# Fitting a minibinder to a DNA-binding protein

How can a small protein cover greasy side chains while also satisfying the charges around them? That is the problem at this largely helical site on a DNA-binding protein, where phenylalanine, methionine and valine lie among acidic and basic residues.

Target sequence: MAEIISSVTPWSDISMKSYQWLDECLQKQPSTEKEFQSAWQAYKYLICGKMYAYIGIDDRNGRPIITLKLEPAFSDMLRSKYEDIVPGYYMNKLHWSTVYLDGNVPQDVLADIVYASYKLVRSSLSKKVQQEILKK

Starting binder: PPSPADAELLRRFDRLLERFRRSPAYRNESIQVGLRILKRLAERAIREGASPAEVRRLLDAAQRLANQ

The predicted pose of the binder on its target:
């Protein structure tokens, strides 16, 4: 069934074509579940019920974003190096950072950031659960 | 090729990673990933002609991350 025009969520129609690679990068992290949050108009990415990232629109300026949980010292360095990485606005600013997807953060750096975020939240799970994930 | 100053900073990165490998924090995979990424960023900065000061800031961030 071909999708000709989707009236749908605004971010999914405009952002999905430009950021399909990022969605795929997130979804291939083991045991990641994707969930649409209608109140935010955003896609959440979770492992065992814990969100590690979401993709959406910054409602203050209309720019496409990914917001991710990161180790504080790592995210501090990222924000000092890249002007398009800022503290998370609606989330705990110590642990959450936002990347503007229409900016100049290199694709390989963004993929690394996704992996770092996934590993941080995965490491908070019990050893038993982590072992179950890694066996898949 | 890296300058002598940049080469020394990369050697300090490697010594930091070796100390981390022997520490209890090594089992924290999130920190391991962050340290590898910071080293890749340092190597990238050197290839792009960044000053030793920028490379040193990346090493300092790696030290802070390793000491969590």
């Amino acid at each position: 069934m071909a999708e000709i025009i989707s009236s749908v969520t605004p971010w999914s129609d405009i952002s999905m074509k430009s950021y399909q690679w990022l969605d795929e990068c997130l979804q291939k992290q083991p045991s990641t579940e994707k969930e649409f949050q209608s109140a935010w108009q955003a896609y959440k990415y979770l492992i065992c019920g814990k969100m590690y990232a979401y993709i959406g629109i910054d409602d203050r300026n209309g720019r496409p974003i990914i917001t991710l949980k990161l180790e504080p010292a790592f995210s501090d360095m990222l924000r000092s190096k890249y002007e398009d990485i800022v503290p998370g606005y609606y989330m705990n600013k110590l642990h959450w950072s936002t990347v503007y997807l229409d900016g100049n953060v290199p694709q390989d750096v963004l993929a690394d950031i996704v992996y770092a975020s996934y590993k941080l939240v995965r490491s908070s799970l019990s050893k038993k659960v982590q072992q179950e994930i890694l066996k898949k | 090729p890296p300058s002598p100053a940049d080469a020394e900073l990369l050697r300090r990165f490697d010594r930091l990673l070796e100390r981390f490998r022997r520490s209890p924090a090594y089992r924290n995979e999130s920190i391991q990933v962050g340290l590898r990424i910071l080293k890749r960023l340092a190597e990238r900065a050197i290839r792009e002609g960044a000053s030793p000061a920028e490379v040193r800031r990346l090493l300092d961030a790696a030290q802070r991350l390793a000491n969590q």

The binder has 68 residues and meets the site mainly with its second and third helices. Below, residues numbered up to 68 are the binder's, and higher numbers are the target's. All structures and effects come from comparing computed models, not from measurement. Each variant is built on the running best and compared with it.

## 1. Positions 33 and 40

What happens with isoleucine in place of Val33 and glycine in place of Arg40? On helix 2, Val33 rests against the target's Tyr115, Ala116 and Lys119, while Arg40 forms a salt bridge with Asp112.

Predicted binding is far weaker, with no reliable placement on the target. Glycine removes a charge pair and tends to loosen helices, and isoleucine may crowd its neighbors.

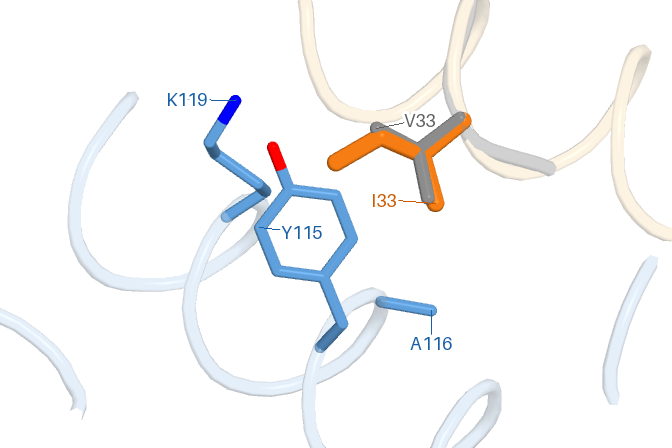
Isoleucine in place of Val33, overlaid on the earlier pose near Tyr115, Ala116 and Lys119, with the old side chain gray, the new one orange and target residues blue. These views use one predicted model apiece and draw its polar contacts as dashes; the text follows the consensus of the predictions, so the two can differ.

## 2. Positions 30 and 68

How does the binder fare with aspartate in place of Ser30 and alanine in place of Gln68? Both original residues hydrogen-bond to the target's Glu71, and Ser30, on helix 2, also touches Leu120.

The predicted loss is large, and the binding geometry is uncertain. Aspartate may repel Glu71, while alanine's side chain cannot hydrogen-bond.

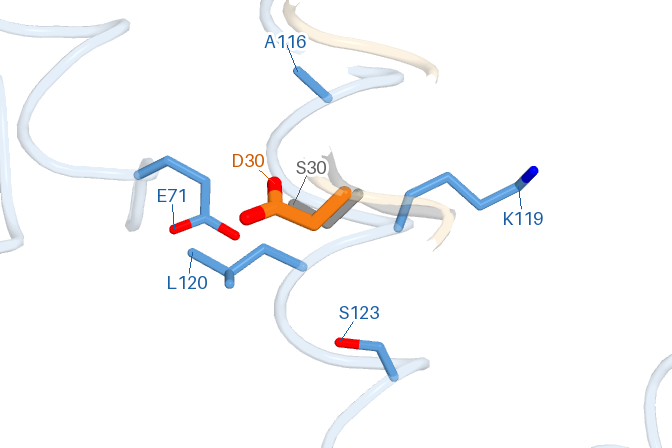
Aspartate in place of Ser30, overlaid on the earlier pose near Glu71 and Leu120.

## 3. Positions 36 and 64

What follows from histidine in place of Arg36 and isoleucine in place of Arg64? These arginines only graze the target's Tyr115 and Ala73, respectively.

Predicted binding is essentially unchanged, so the starting design stays. His36 makes no lasting contact, Ile64 still grazes Ala73, and Ser30 now also rests on Glu71. Both positions seem peripheral.

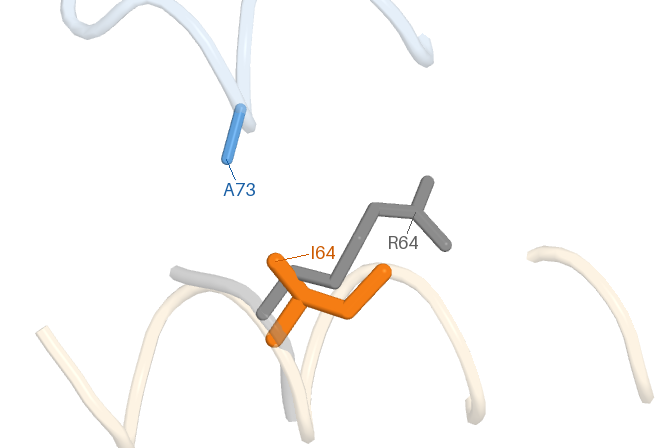
Isoleucine in place of Arg64, beside Ala73.

## 4. Positions 37 and 41

What about valine in place of Ile37 and methionine in place of Leu41? Along helix 2, Ile37 lies against the target's Phe74 and Asp112, and Leu41 against Val109.

The variant is predicted to bind far worse and finds no convincing orientation. Both mutations keep a nonpolar character, which suggests that shape matters at one or both positions.

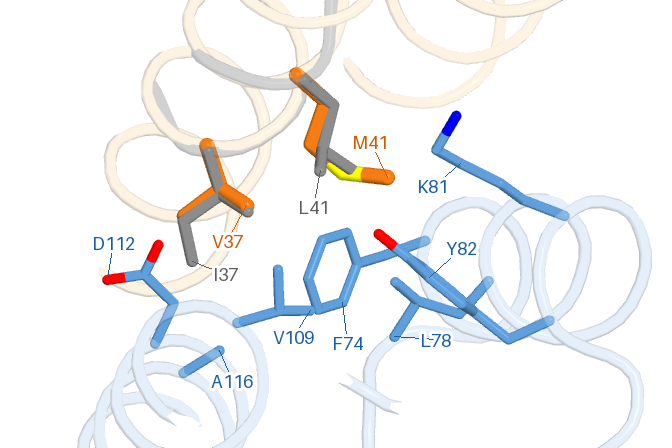
Valine in place of Ile37 and methionine in place of Leu41, overlaid on the earlier pose near Phe74, Val109 and Asp112.

## 5. Positions 30 and 65

What is the effect of glutamate in place of Ser30 and valine in place of Leu65? Ser30 contacts the target's Glu71 and Leu120, while Leu65, on helix 3, meets Glu71 and Ala73.

This variant badly underperforms in silico, without a trustworthy docking position. An acid again approaches Glu71, and valine may be too short to maintain the packing.

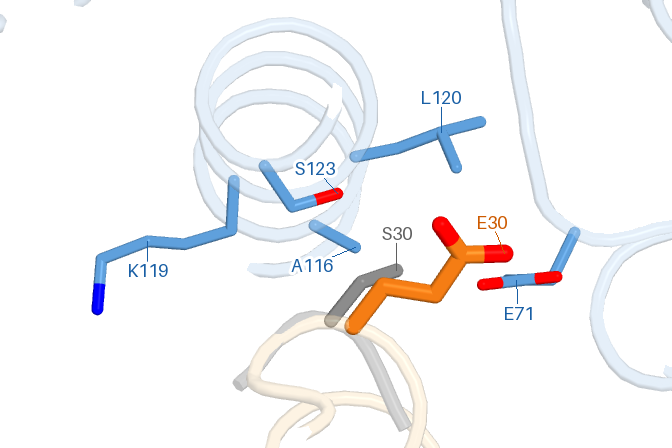
Glutamate in place of Ser30, overlaid on the earlier pose near Glu71 and Leu120.

## 6. Positions 57 and 65

How does helix 3 respond to phenylalanine in place of Arg57 and tryptophan in place of Leu65? Arg57 brushes the target's Met77, and Leu65 sits against Glu71 and Ala73.

Predicted binding is much weaker, and the modelled arrangement is doubtful. One or both rings may be too bulky for this face.

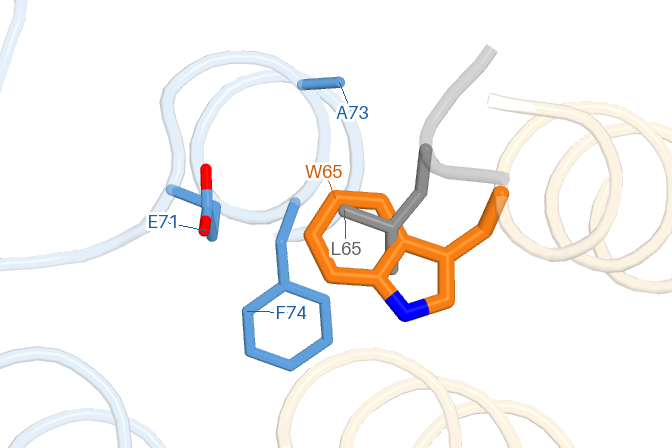
Tryptophan in place of Leu65, with Glu71, Ala73 and Phe74.

## 7. Positions 44 and 61

What comes of tryptophan in place of Arg44 and isoleucine in place of Ala61? Arg44, on helix 2, touches the target's Pro106 and pairs with Asp108. Ala61, on helix 3, lies against Met77.

A large predicted loss follows, with no dependable pose. Tryptophan cannot replace the salt bridge, and isoleucine may overfill the space beside Met77.

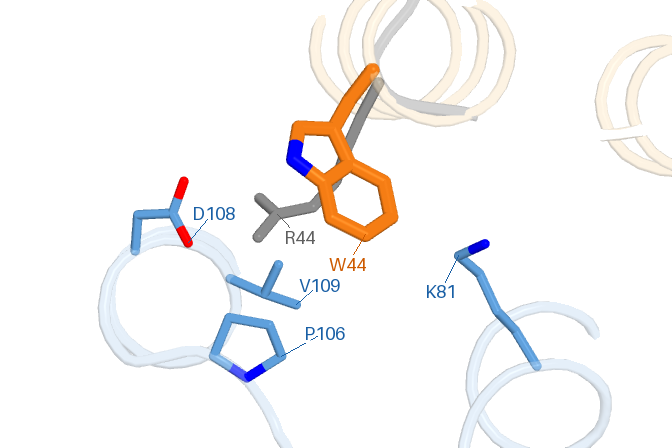
Tryptophan in place of Arg44, overlaid on the earlier pose near Pro106 and Asp108.

## 8. Positions 50 and 58

What happens with glycine in place of Ala50 and methionine in place of Leu58? Ala50 lies in a loop without steady target contact, while Leu58, on helix 3, leans on the target's Met77.

Predicted binding is stronger, and this becomes the running best. Met58 reaches both Met77 and Lys81, and Glu29 gains packing against Lys119. Methionine's longer, flexible chain may cover more surface. Gly50 stays clear of the target but could ease the turn, so neither mutation earns sole credit.

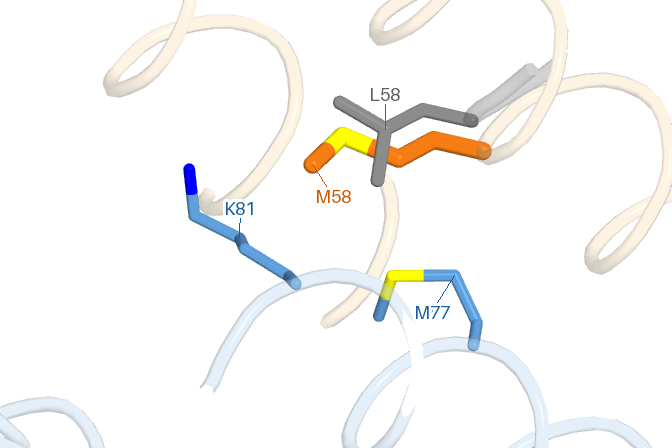
Methionine in place of Leu58, with Met77 and Lys81.

## 9. Positions 37 and 54

What about phenylalanine in place of Ile37 and lysine in place of Glu54? Ile37 contacts the target's Phe74 and Asp112, and Glu54, on helix 3, forms a salt bridge with Lys81.

The variant is predicted to bind much worse, and its placement is unresolved. Lysine would turn attraction to Lys81 into repulsion, and the ring may not fit where isoleucine does.

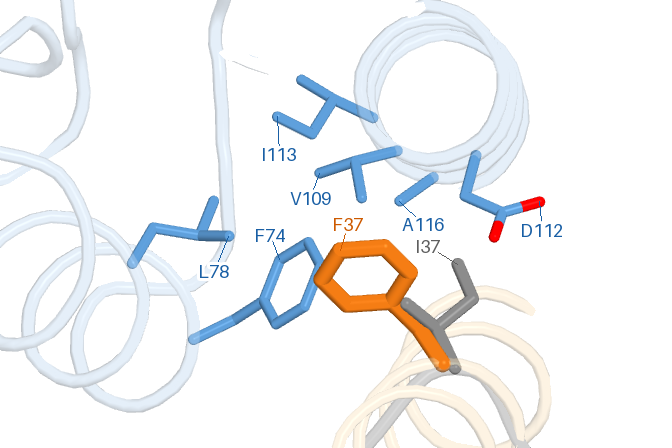
Phenylalanine in place of Ile37, with Phe74, Val109 and Asp112.

## 10. Positions 54 and 61

What follows from asparagine in place of Glu54 and valine in place of Ala61? Glu54 pairs with the target's Lys81, and Ala61 touches Met77.

The predicted loss is large. Asn54 has no steady partner, and Val61 meets Ala73 instead of Met77. Arg40 gains packing on Asp112, but Glu29's packing on Lys119 and Ser30's hydrogen bond to Glu71 disappear. Losing the charge pair probably costs something, and the larger valine may shift the binder.

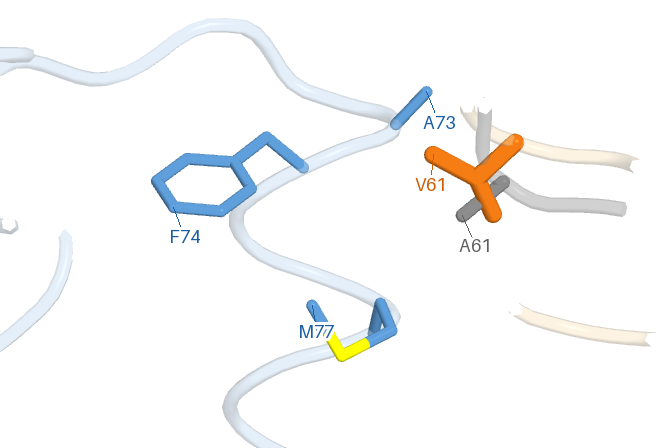
Valine in place of Ala61, with Ala73, Phe74 and Met77.

## 11. Positions 34 and 65

How does the binder fare with arginine in place of Gly34 and isoleucine in place of Leu65? Gly34, on helix 2, only skims the target's Phe74, while Leu65 now rests on Glu71.

This variant outperforms the running best in silico and replaces it. Arg34 lies against Glu71 and Phe74, and Ile65 against Ala73 and Phe74, although Ser30 loses its contacts with Glu71 and Leu120. Fuller coverage of Phe74 is a plausible reason, with arginine's charge also suiting the acidic neighbor. The two contributions cannot be separated.

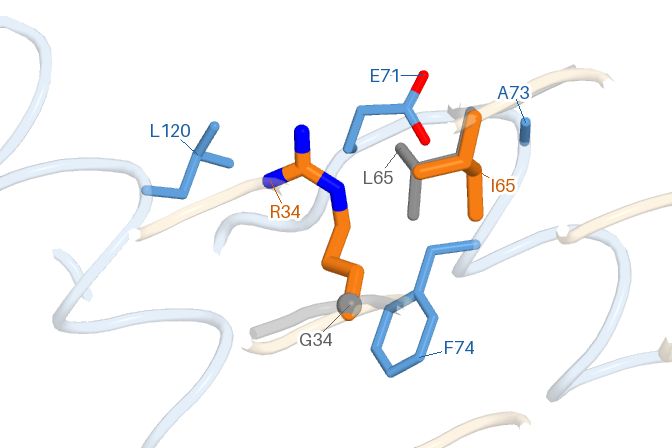
Arginine in place of Gly34 and isoleucine in place of Leu65, with Glu71, Ala73 and Phe74.

## 12. Positions 34 and 38

What is the effect of valine in place of Arg34 and glutamate in place of Leu38? Arg34 covers the target's Glu71 and Phe74, and Leu38, a helical turn along, covers Phe74 and Met77.

Predicted binding is far weaker. Val34 reaches only Phe74, Glu38 keeps leucine's partners, and Leu41 gains contact with Met77. Pressing a carboxylate against nonpolar residues is probably costly, as may be the lost reach to Glu71.

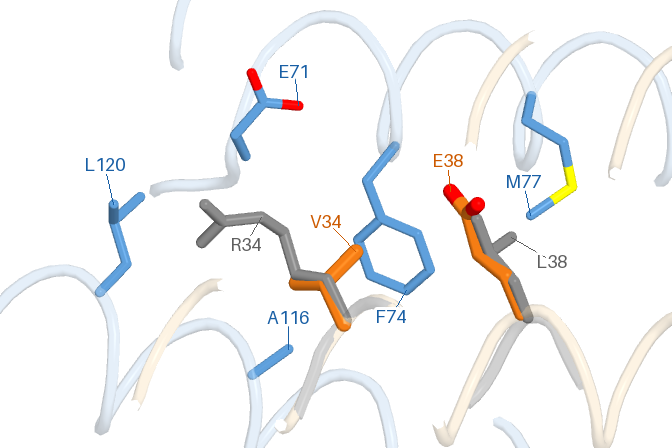
Valine in place of Arg34 and glutamate in place of Leu38, with Glu71, Phe74 and Met77.

## 13. Positions 29 and 41

What comes of aspartate in place of Glu29 and arginine in place of Leu41? Glu29, on helix 2, forms salt bridges with the target's Lys119 and Arg122, while Leu41 touches Val109.

The variant underperforms heavily in silico, with no credible bound arrangement. Aspartate may fall short of its partners, and arginine brings charge into a greasy patch.

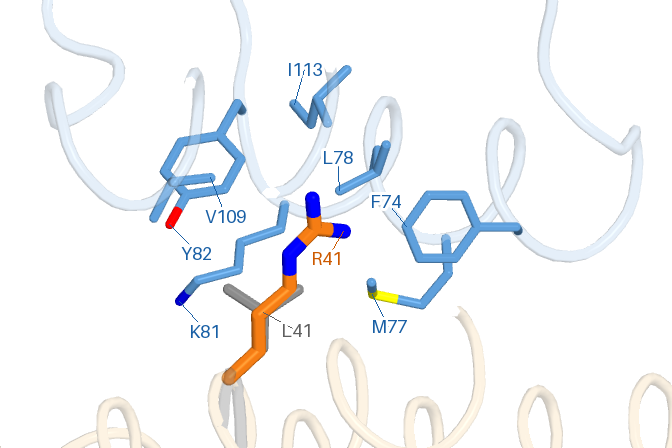
Arginine in place of Leu41, overlaid on the earlier pose near Phe74, Leu78 and Val109.

## 14. Positions 34 and 40

What happens with lysine in place of Arg34 and glutamine in place of Arg40? Arg34 lies on the target's Glu71 and Phe74, and Arg40 pairs with Asp112.

A large predicted loss results. Lys34 keeps both contacts, but Gln40 hardly reaches Asp112. Val33 also loses its packing on Lys119, and Arg44 its packing on Val109. The missing salt bridge is a likely cause, though lysine may contribute.

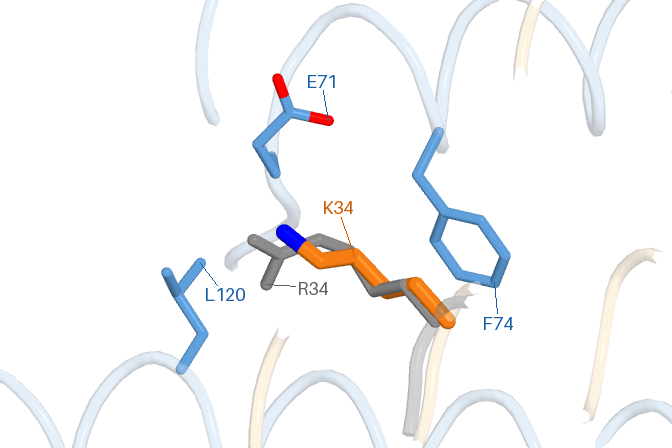
Lysine in place of Arg34, with Glu71, Phe74 and Leu120.

## 15. Positions 33 and 37

What about alanine in place of Val33 and methionine in place of Ile37? Val33 touches the target's Tyr115, Ala116 and Lys119, while Ile37 touches Phe74 and Asp112.

The variant is predicted to bind worse. Met37 adds Val109 and Ile113 to its partners, but Ala33 misses Ala116, and Ile65 leaves Ala73. Methionine's extra reach apparently does not make up for a poorer fit overall.

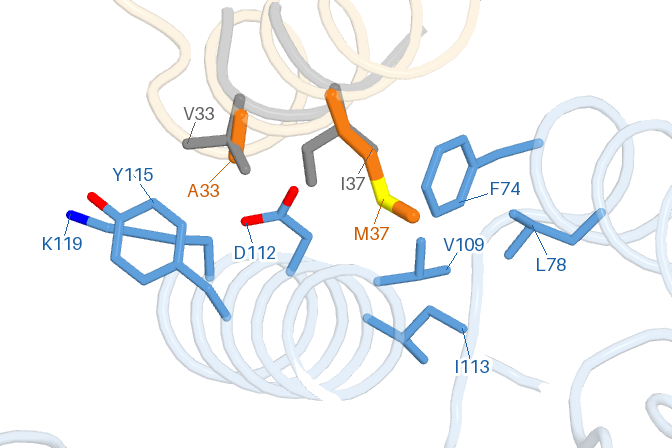
Alanine in place of Val33 and methionine in place of Ile37, with Phe74, Val109, Ile113 and Tyr115.

## 16. Positions 44 and 57

What follows from leucine in place of Arg44 and lysine in place of Arg57? Arg44 rests on the target's Pro106 and Val109 and pairs with Asp108. Arg57 only brushes Met77 and Ser80.

Predicted binding is much weaker, and the binder's position is uncertain. Since lysine preserves the charge at a marginal contact, suspicion falls mainly on the lost bridge to Asp108.

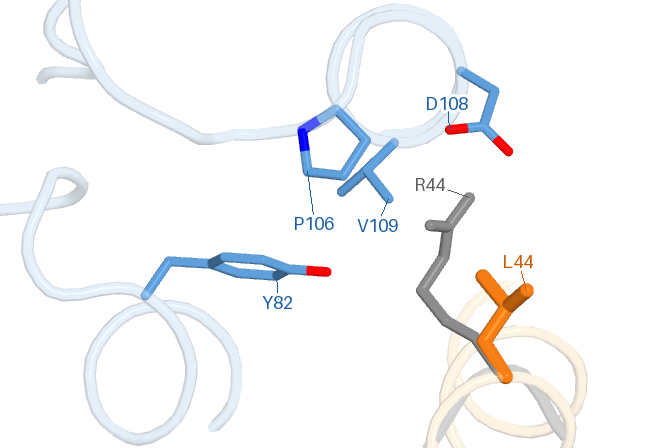
Leucine in place of Arg44, overlaid on the earlier pose near Pro106, Asp108 and Val109.

## 17. Positions 28 and 33

How does the binder respond to tyrosine in place of Asn28 and glutamine in place of Val33? Asn28, in a loop, grazes the target's Ser123, while Val33 sits against Tyr115, Ala116 and Lys119.

The variant is predicted to bind far worse. Tyr28 finds no lasting partner, Gln33 misses Ala116, and the binder's Arg36 comes near the like-charged Lys119. Polar glutamine probably suits this spot less well than compact valine.

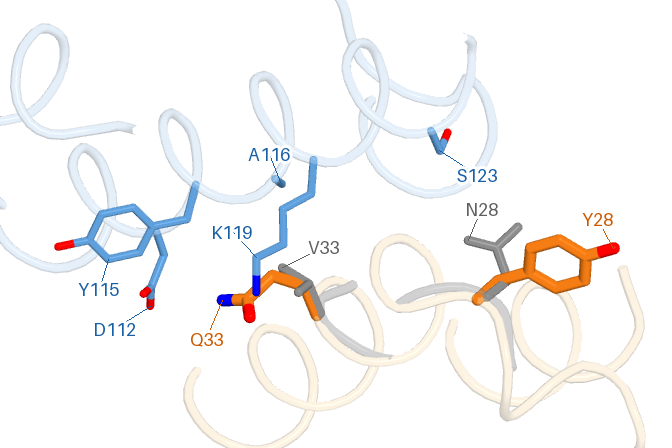
Tyrosine in place of Asn28 and glutamine in place of Val33, with Tyr115, Ala116, Lys119 and Ser123.

## What the target wants

The overall best is variant 11, carrying Arg34, Gly50, Met58 and Ile65. It is predicted to bind far better than the starting design, and its interface is modelled with confidence.

Final binder: PPSPADAELLRRFDRLLERFRRSPAYRNESIQVRLRILKRLAERAIREGGSPAEVRRMLDAAQRIANQ

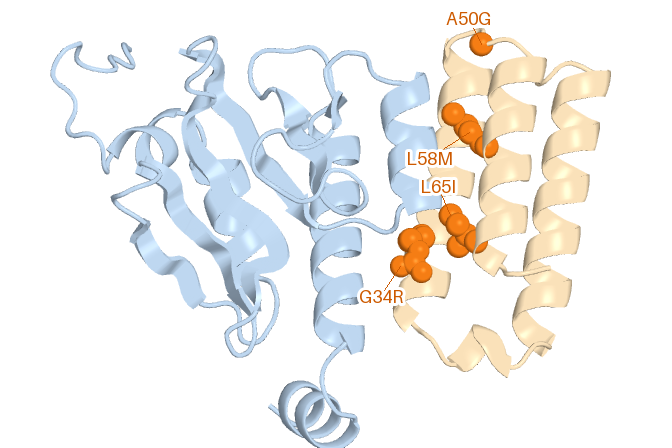
The final complex, with the target pale blue, the binder pale orange and side chains that differ from the start as orange spheres.

Because the mutations come in pairs, preferences at single positions are inferences. The predictions favor a closely fitted nonpolar center. On helix 2, Val33 meets the target's Tyr115 and Ala116, Ile37 and Leu38 cover Phe74, and Leu41 meets Val109. On helix 3, flexible Met58 and small Ala61 lie on Met77, while Ile65 covers Ala73 and Phe74. Long, positive Arg34 spans Phe74 and Glu71.

Around that center, the predictions favor complementary charges: the binder's Glu29 for Lys119 and Arg122, Glu54 for Lys81, Arg40 for Asp112, and Arg44 for Asp108. They disfavor breaking those pairs, putting an acid at position 30, introducing charge at 38 or 41, reshaping 33 or 37, and adding bulk at 61 or a large ring at 65.